Substitutions in a minibinder designed against a MoaD/ThiS family protein

The target was a MoaD/ThiS family protein from Actinomycetes.

Target sequence: MLTVRFFAGARAAAGGKSSEPAEAASLSELQQMLTSRHGERLGVVLKAASFLVDGVSCHDPQAPLPANATVDVLPPFAGG

Starting binder sequence: SLEEEDRRLTMAELRRMAAAAQGYMTLPELEGYADDVRDALRDSGPDPDLESRLRRIEMVIAVIEEQRAQ

Computed backbone of the complex, before any changes:
């Protein structure tokens, strides 16, 4: 069971939730599931967001997610 | 490291970052982003990537506030 944390506009797009549980094997699957759960507004945010998996930047949407990982959804920010 | 990269930002780069951020976030939204990162750090403990993101947000806020005070 993953813990997903939403920041700024991602939190607003996730119905104001700062965090929620999720199950997914990869970032790609997580993004699809979160979009299905919360709607296309979050889906658009997720396409532009950066992700940290247990505090480490993850750029590979197919990389496996560790069991019980914390995934941070960081909206785009100037300079990276 | 991300911390060392942050220390190399110039005022010109910070002003460009602040201008870009204002194109899609208001100052209150930037402050909310910083608060969210602070809360996350409090909950999970030290995290270099979140700390680097917080420092970048804080530097941009400072530039925007300086600009508004003038």
């Amino acid at each position: 069971m993953l813990t997903v944390r939403f920041f700024a506009g991602a939190r607003a797009a996730a119905g104001g939730k700062s965090s929620e549980p999720a199950e997914a094997a990869s970032l790609s699957e997580l993004q699809q599931m979160l979009t299905s759960r919360h709607g296309e507004r979050l889906g658009v945010v997720l396409k532009a967001a950066s992700f940290l998996v247990d505090g480490v930047s993850c750029h590979d949407p197919q990389a496996p997610l560790p069991a019980n990982a914390t995934v941070d959804v960081l909206p785009p920010f100037a300079g990276g | 490291s991300l911390e060392e990269e942050d220390r190399r930002l110039t005022m010109a780069e910070l002003r460009r970052m602040a201008a870009a951020a204002q194109g899609y976030m208001t100052l209150p939204e930037l402050e909310g982003y910083a608060d969210d990162v602070r809360d996350a750090l409090r909950d999970s403990g030290p995290d270099p990537d979140l700390e680097s993101r917080l420092r970048r947000i804080e530097m941009v806020i400072a530039v925007i506030e300086e600009q508004r005070a003038q």

All structures and binding effects described here were predicted by computation, and none was measured.

The first mutant carried I57Q in binder helix 4, where the isoleucine had packed against target F77. It was a far poorer predicted binder than the starting design, which remained the running best. No reliable complex was modelled. A polar amide was probably an unsuitable replacement for a hydrophobic side chain beside an aromatic ring.

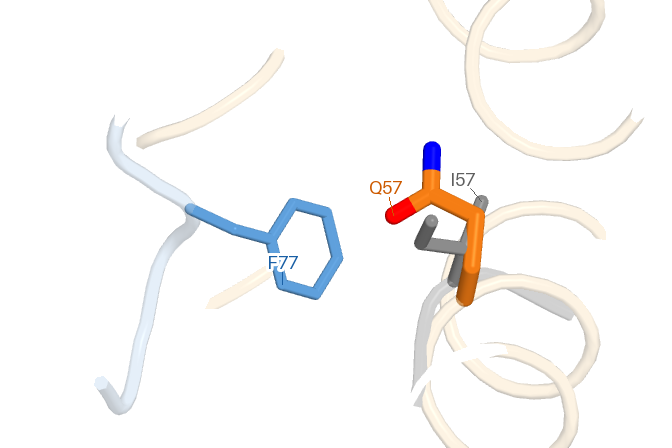
I57Q beside target F77, overlaid on the earlier pose, with the old side chain in gray, the new one in orange and the target residue in blue. Here and below, any dashes link polar atoms that lie close in one sampled model; the text counts only contacts that most of the models share.

I57K replaced the same partner of target F77 with lysine. This gave a poorer predicted binder, which was set aside. Its position on the target was also uncertain. The smaller penalty than with glutamine may have reflected lysine's longer hydrocarbon stem, a partial substitute for the isoleucine surface.

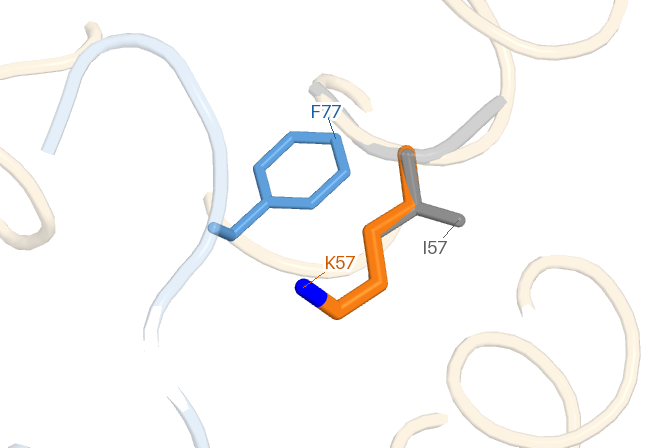
I57K and target F77, with the mutant laid onto the earlier pose.

Y33A and S44Q were introduced together in helix 3. Binder Y33 had lain against target F7, A8 and P75 and hydrogen-bonded to the P75 backbone, while binder S44 had hydrogen-bonded to target R5. The pair made a far poorer predicted binder and was dropped. The mutant could not be placed with confidence. Loss of the large, well-connected tyrosine was a plausible cause, although neither substitution was tested alone.

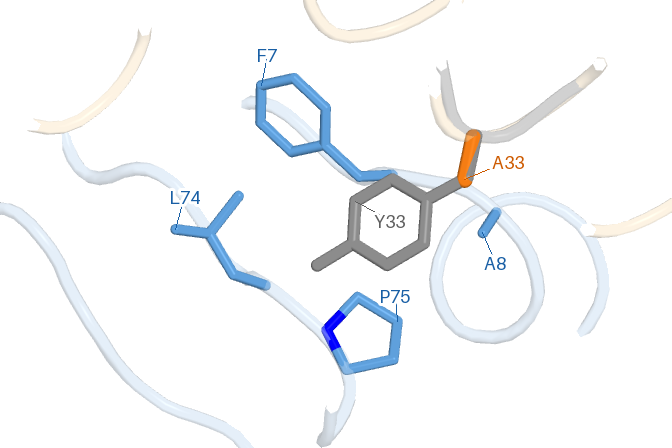
Y33A overlaid on the earlier pose, with target F7, A8, L74 and P75.

The next mutant combined M25T, at a binder loop residue that grazed target P76, with I57A, at the contact with target F77. Compared with the starting design, it was a much poorer predicted binder. No dependable binding mode emerged. Alanine was probably too short to cover the ring, but a cost from M25T could not be excluded.

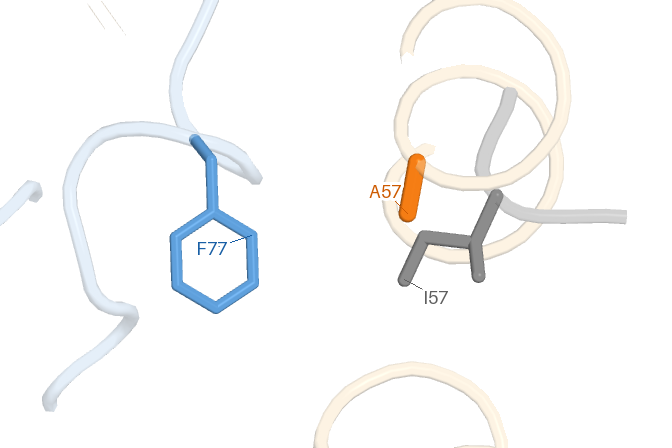
I57A next to target F77.

L30P and D43E both altered helix 3, where binder L30 had rested on target F77 and binder D43 had only just reached target R5. The result was a far poorer predicted binder, and the starting design was retained. The modelled complex was too uncertain to interpret. Proline lacks the backbone NH that helices use for hydrogen bonding, so it may have distorted the helix as well as removing a hydrophobic contact, though its effect was not isolated.

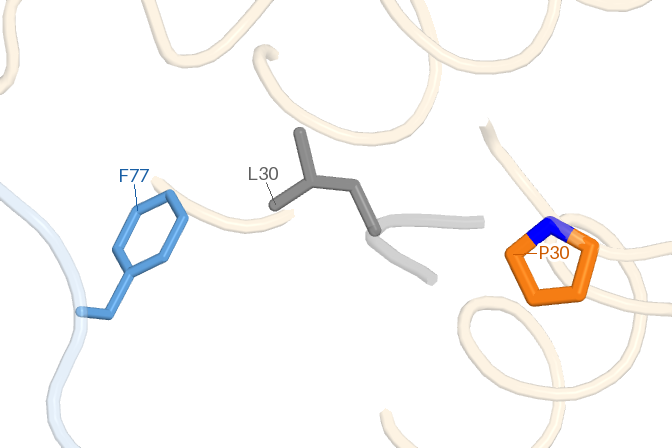
L30P and target F77, shown on the earlier pose.

D39R reversed the charge of a helix 3 residue that had no consistent contact with the target. This mutant was a better predicted binder and became the running best. The arginine only brushed target S18, and binder R56 lost its hydrogen bond to the backbone of target G79. These contacts did not explain the gain.

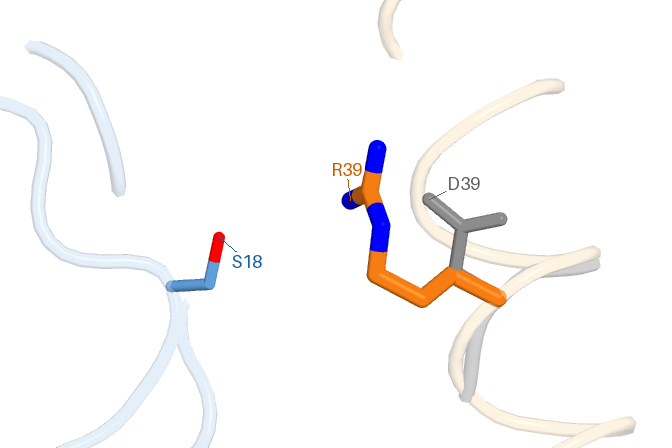
D39R near target S18.

On that background, D49E lengthened an acidic side chain in helix 4 that lay against target L52. It yielded a better predicted binder and was carried forward with D39R. Glutamate kept the packing and hydrogen-bonded to target S57, a bond that aspartate had made in the starting design but not in the D39R mutant. The extra methylene probably brought the serine hydroxyl within easier reach.

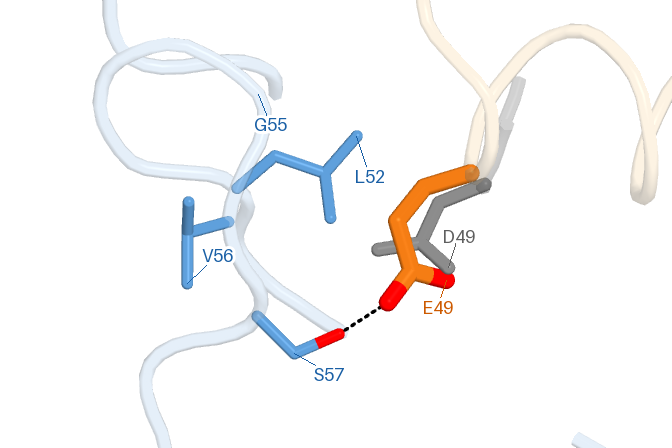
D49E with target L52, G55, V56 and S57.

D36P changed a helix 3 aspartate that packed against target F7 and R11, hydrogen-bonded to the backbone of target A8 and formed a salt bridge with R11. A far poorer predicted binder resulted, leaving the running best unchanged. No credible placement was obtained. Proline could supply neither polar interaction and may also have bent the helix.

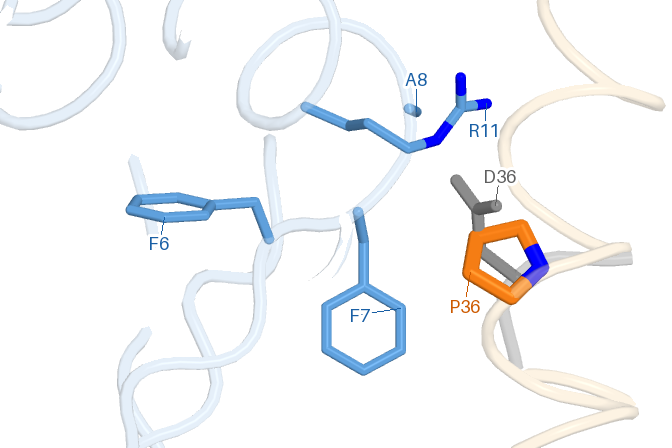
D36P laid onto the earlier pose, with target F6, F7, A8 and R11.

D36E kept the negative charge at the same contact with target F7, A8 and R11 while adding a methylene. It too was a far poorer predicted binder and was discarded. Its binding mode was unresolved. Charge alone appeared insufficient here, perhaps because only the shorter aspartate placed its carboxylate where it could meet both the target backbone and the arginine.

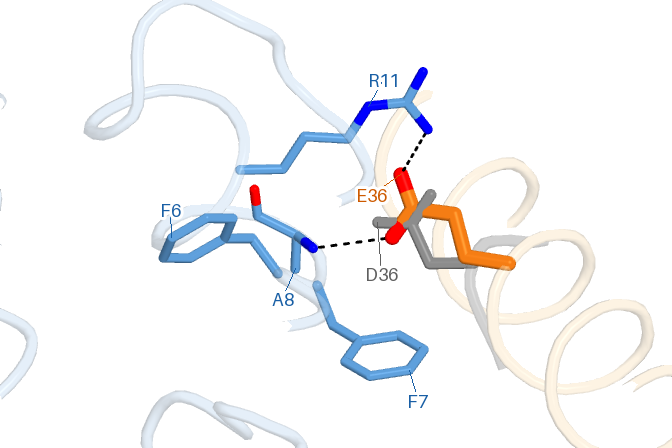
D36E beside target F6, F7, A8 and R11.

I57L exchanged the isoleucine facing target F77 for its isomer. The mutant was about as good a predicted binder as the running best and was not adopted. Leucine still met F77, and binder A21, M25 and Y33 gained contact with that residue, but binder Y24 and R53 lost hydrogen bonds to the backbones of target A78 and G80, respectively. The gains and losses may have cancelled.

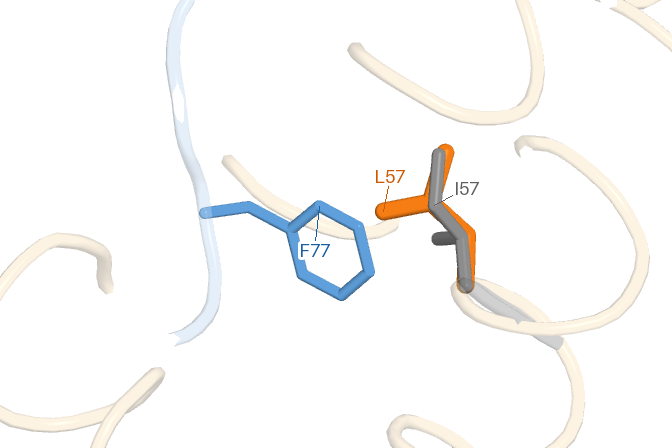
I57L against target F77.

A40Q enlarged a helix 3 residue that sat against target F7 and hydrogen-bonded through its own backbone to target R5. This produced a much poorer predicted binder, so alanine was kept. The complex could not be modelled reliably. The helix probably approached the target too closely at this point to leave room for glutamine.

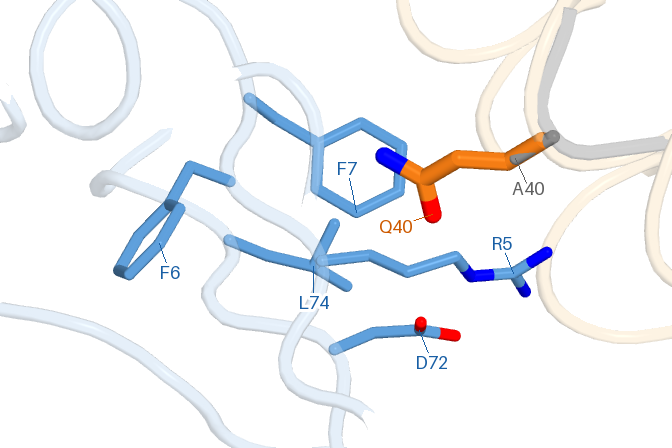
A40Q overlaid on the earlier pose, among target R5, F6, F7, D72 and L74.

Y24I was then paired with D36F. Binder Y24, in helix 2, had touched target P76 and hydrogen-bonded to the backbones of P76 and A78, while binder D36 had engaged target F7, A8 and R11. The double mutant was a far poorer predicted binder and was not kept. The binder shifted, bringing I24 against target G9 and F36 against target F7, L52, D72 and L74. New contacts formed, including hydrogen bonds to target S50 and S57, but binder Y33 no longer packed against target P75, nor binder V37 against target F7. Loss of the aspartate anchor would fit the other results at position 36, although Y24I may have contributed.

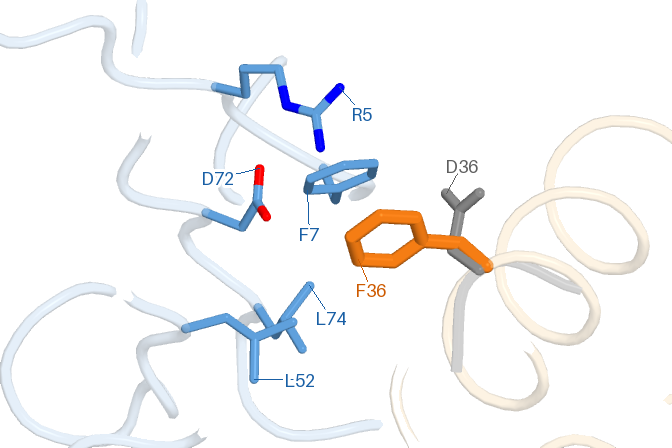
D36F with target R5, F7, L52, D72 and L74, the old binder laid onto the new pose.

Y24R, made alone, replaced the tyrosine that contacted target P76 and the A78 backbone. The mutant was a better predicted binder, and Y24R joined D39R and D49E in the running best. Arginine lay along target P76 and F77 without the tyrosine's hydrogen bonds. Binder A20 gained contact with target A78, and binder M25 and Y33 with F77, while binder R53 lost its bond to the target G80 backbone. Closer packing around the target's C-terminal tail probably outweighed the lost bonds.

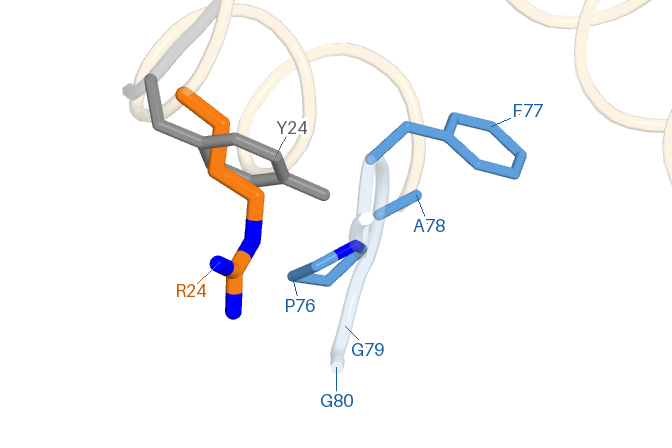
Y24R alongside target P76, F77, A78, G79 and G80.

Y33T and E49K were tested together. Binder Y33 had contacted target F7, A8, P75 and F77 and bonded to the P75 backbone, and binder E49 had leaned on target L52. Relative to the running best, this was a far poorer predicted binder, and it was dropped. The binder adopted a different orientation in which neither new residue held a steady contact. Removal of the aromatic ring, the charge reversal or both could have been responsible.

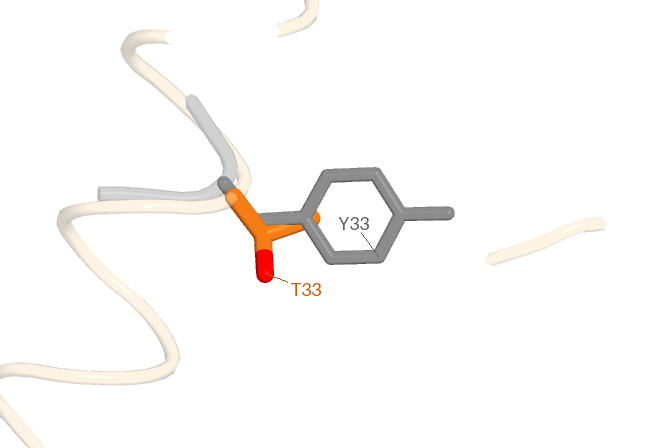
Y33T with the old binder laid onto the new pose and no target residue near enough to draw.

I57L was made again at the contact with target F77, now in a binder carrying R24. This time the mutant was a far poorer predicted binder, and isoleucine stayed. There was no trustworthy complex to inspect. Since the same substitution had been neutral before Y24R, the fuller packing around F77 may have left less tolerance for a differently branched side chain.

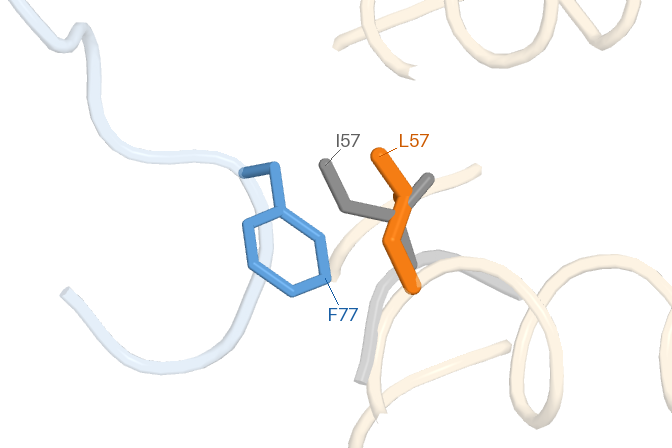
I57L in the R24 background, laid onto the earlier pose beside target F77.

D43E was next combined with D47S. Binder D43 had made only marginal contact with target R5, and binder D47, in the loop before helix 4, had sat near the like charge of target D72. Together they gave a better predicted binder, which became the running best. Binder E43 formed a salt bridge with R5, S47 lightly touched target G55, and E49 regained a hydrogen bond to target S57 that had lapsed in the preceding running best. Added attraction and relieved repulsion were both plausible, and their shares could not be separated.

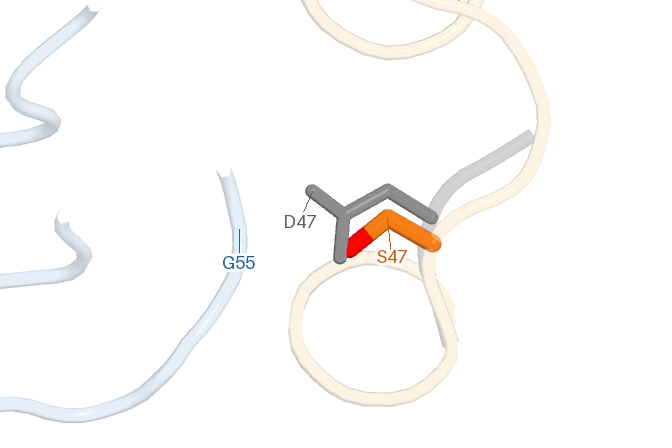
D47S near target G55.

E49T shortened the binder residue that packed against target L52 and hydrogen-bonded to target S57. The mutant was a poorer predicted binder, so glutamate was retained. Threonine still touched L52 but made no bond to S57, and binder R53 lost contact with target L74. As in the comparison of aspartate with glutamate, reach appeared to matter at this position.

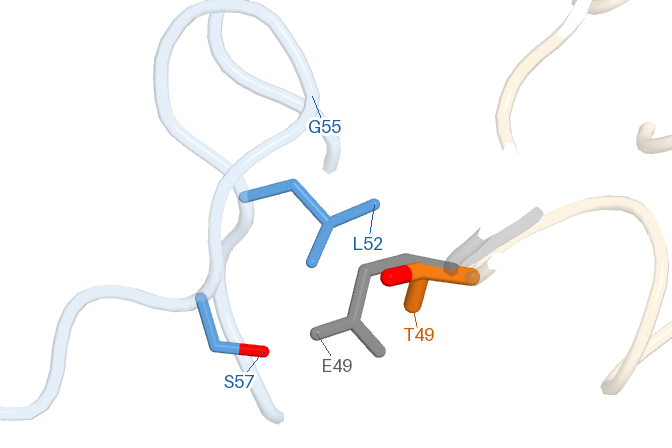
E49T with target L52, G55 and S57.

R53I replaced a helix 4 arginine that lay across target L74 and F77 and hydrogen-bonded to the target P75 backbone. A poorer predicted binder resulted and was set aside. Isoleucine kept only the L74 contact. Binder Y33 gained packing with L74 as binder L50 lost it, and the contacts of binder A21 with target F77 and binder E49 with target S57 disappeared. The site probably suited arginine's combination of a long nonpolar stem and a hydrogen-bonding tip.

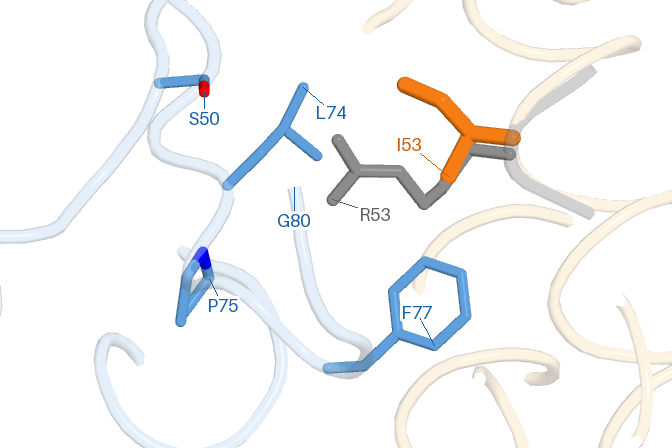
R53I among target S50, L74, P75, F77 and G80.

G32E added an acidic side chain in helix 3, where glycine had scarcely contacted target R11. The mutant was a comparable predicted binder to the running best and did not replace it. Glutamate formed a salt bridge with R11. That arginine was already paired with binder D36, which may explain why another acidic partner added little.

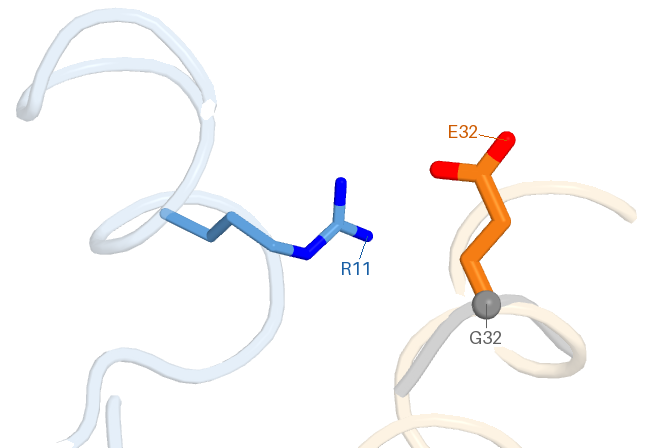
G32E beside target R11.

The best design overall carried Y24R, D39R, D43E, D47S and D49E. It was a far better predicted binder than the starting design, and its interface was modelled with confidence.

Final binder sequence: SLEEEDRRLTMAELRRMAAAAQGRMTLPELEGYADDVRRALRESGPSPELESRLRRIEMVIAVIEEQRAQ

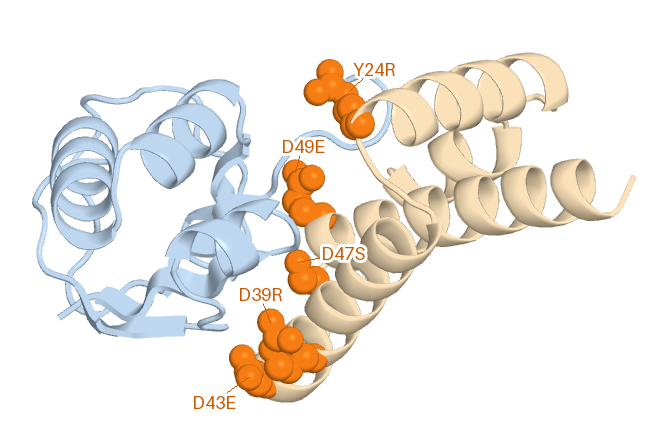
The final complex, with the target in pale blue, the binder in pale orange and the side chains that differ from the start as orange spheres.

Taken together, the predictions favored a binder that enclosed target F77 and the neighboring tail with nonpolar surface. Binder A21, M25, L30, Y33, I57 and V60 lined this site along with arginines 24, 53 and 56, while M17 and A20 covered target A78. Arginine was preferred to tyrosine at position 24 and to isoleucine at 53, and isoleucine was the most dependable residue at 57. A second patch, around target F7, was covered by binder Y33, D36, V37, A40 and L50. Here the predictions favored a short acid at 36 and a small side chain at 40. They were also consistent with a need for tyrosine at 33, although it was replaced only in double mutants.

At the edges, the predictions favored glutamate at binder position 49, long enough to reach target S57, and glutamate at 43 facing target R5 together with an uncharged serine at 47, where aspartate had lain near target D72. Arginine at 39 was preferred for reasons the contacts did not reveal. The predictions argued against polar or charged residues at 57, added bulk at 40, replacement of the aspartate at 36 and proline within helix 3. Even conservative exchanges such as D36E, or I57L once R24 was present, carried a large predicted cost at the center of this interface.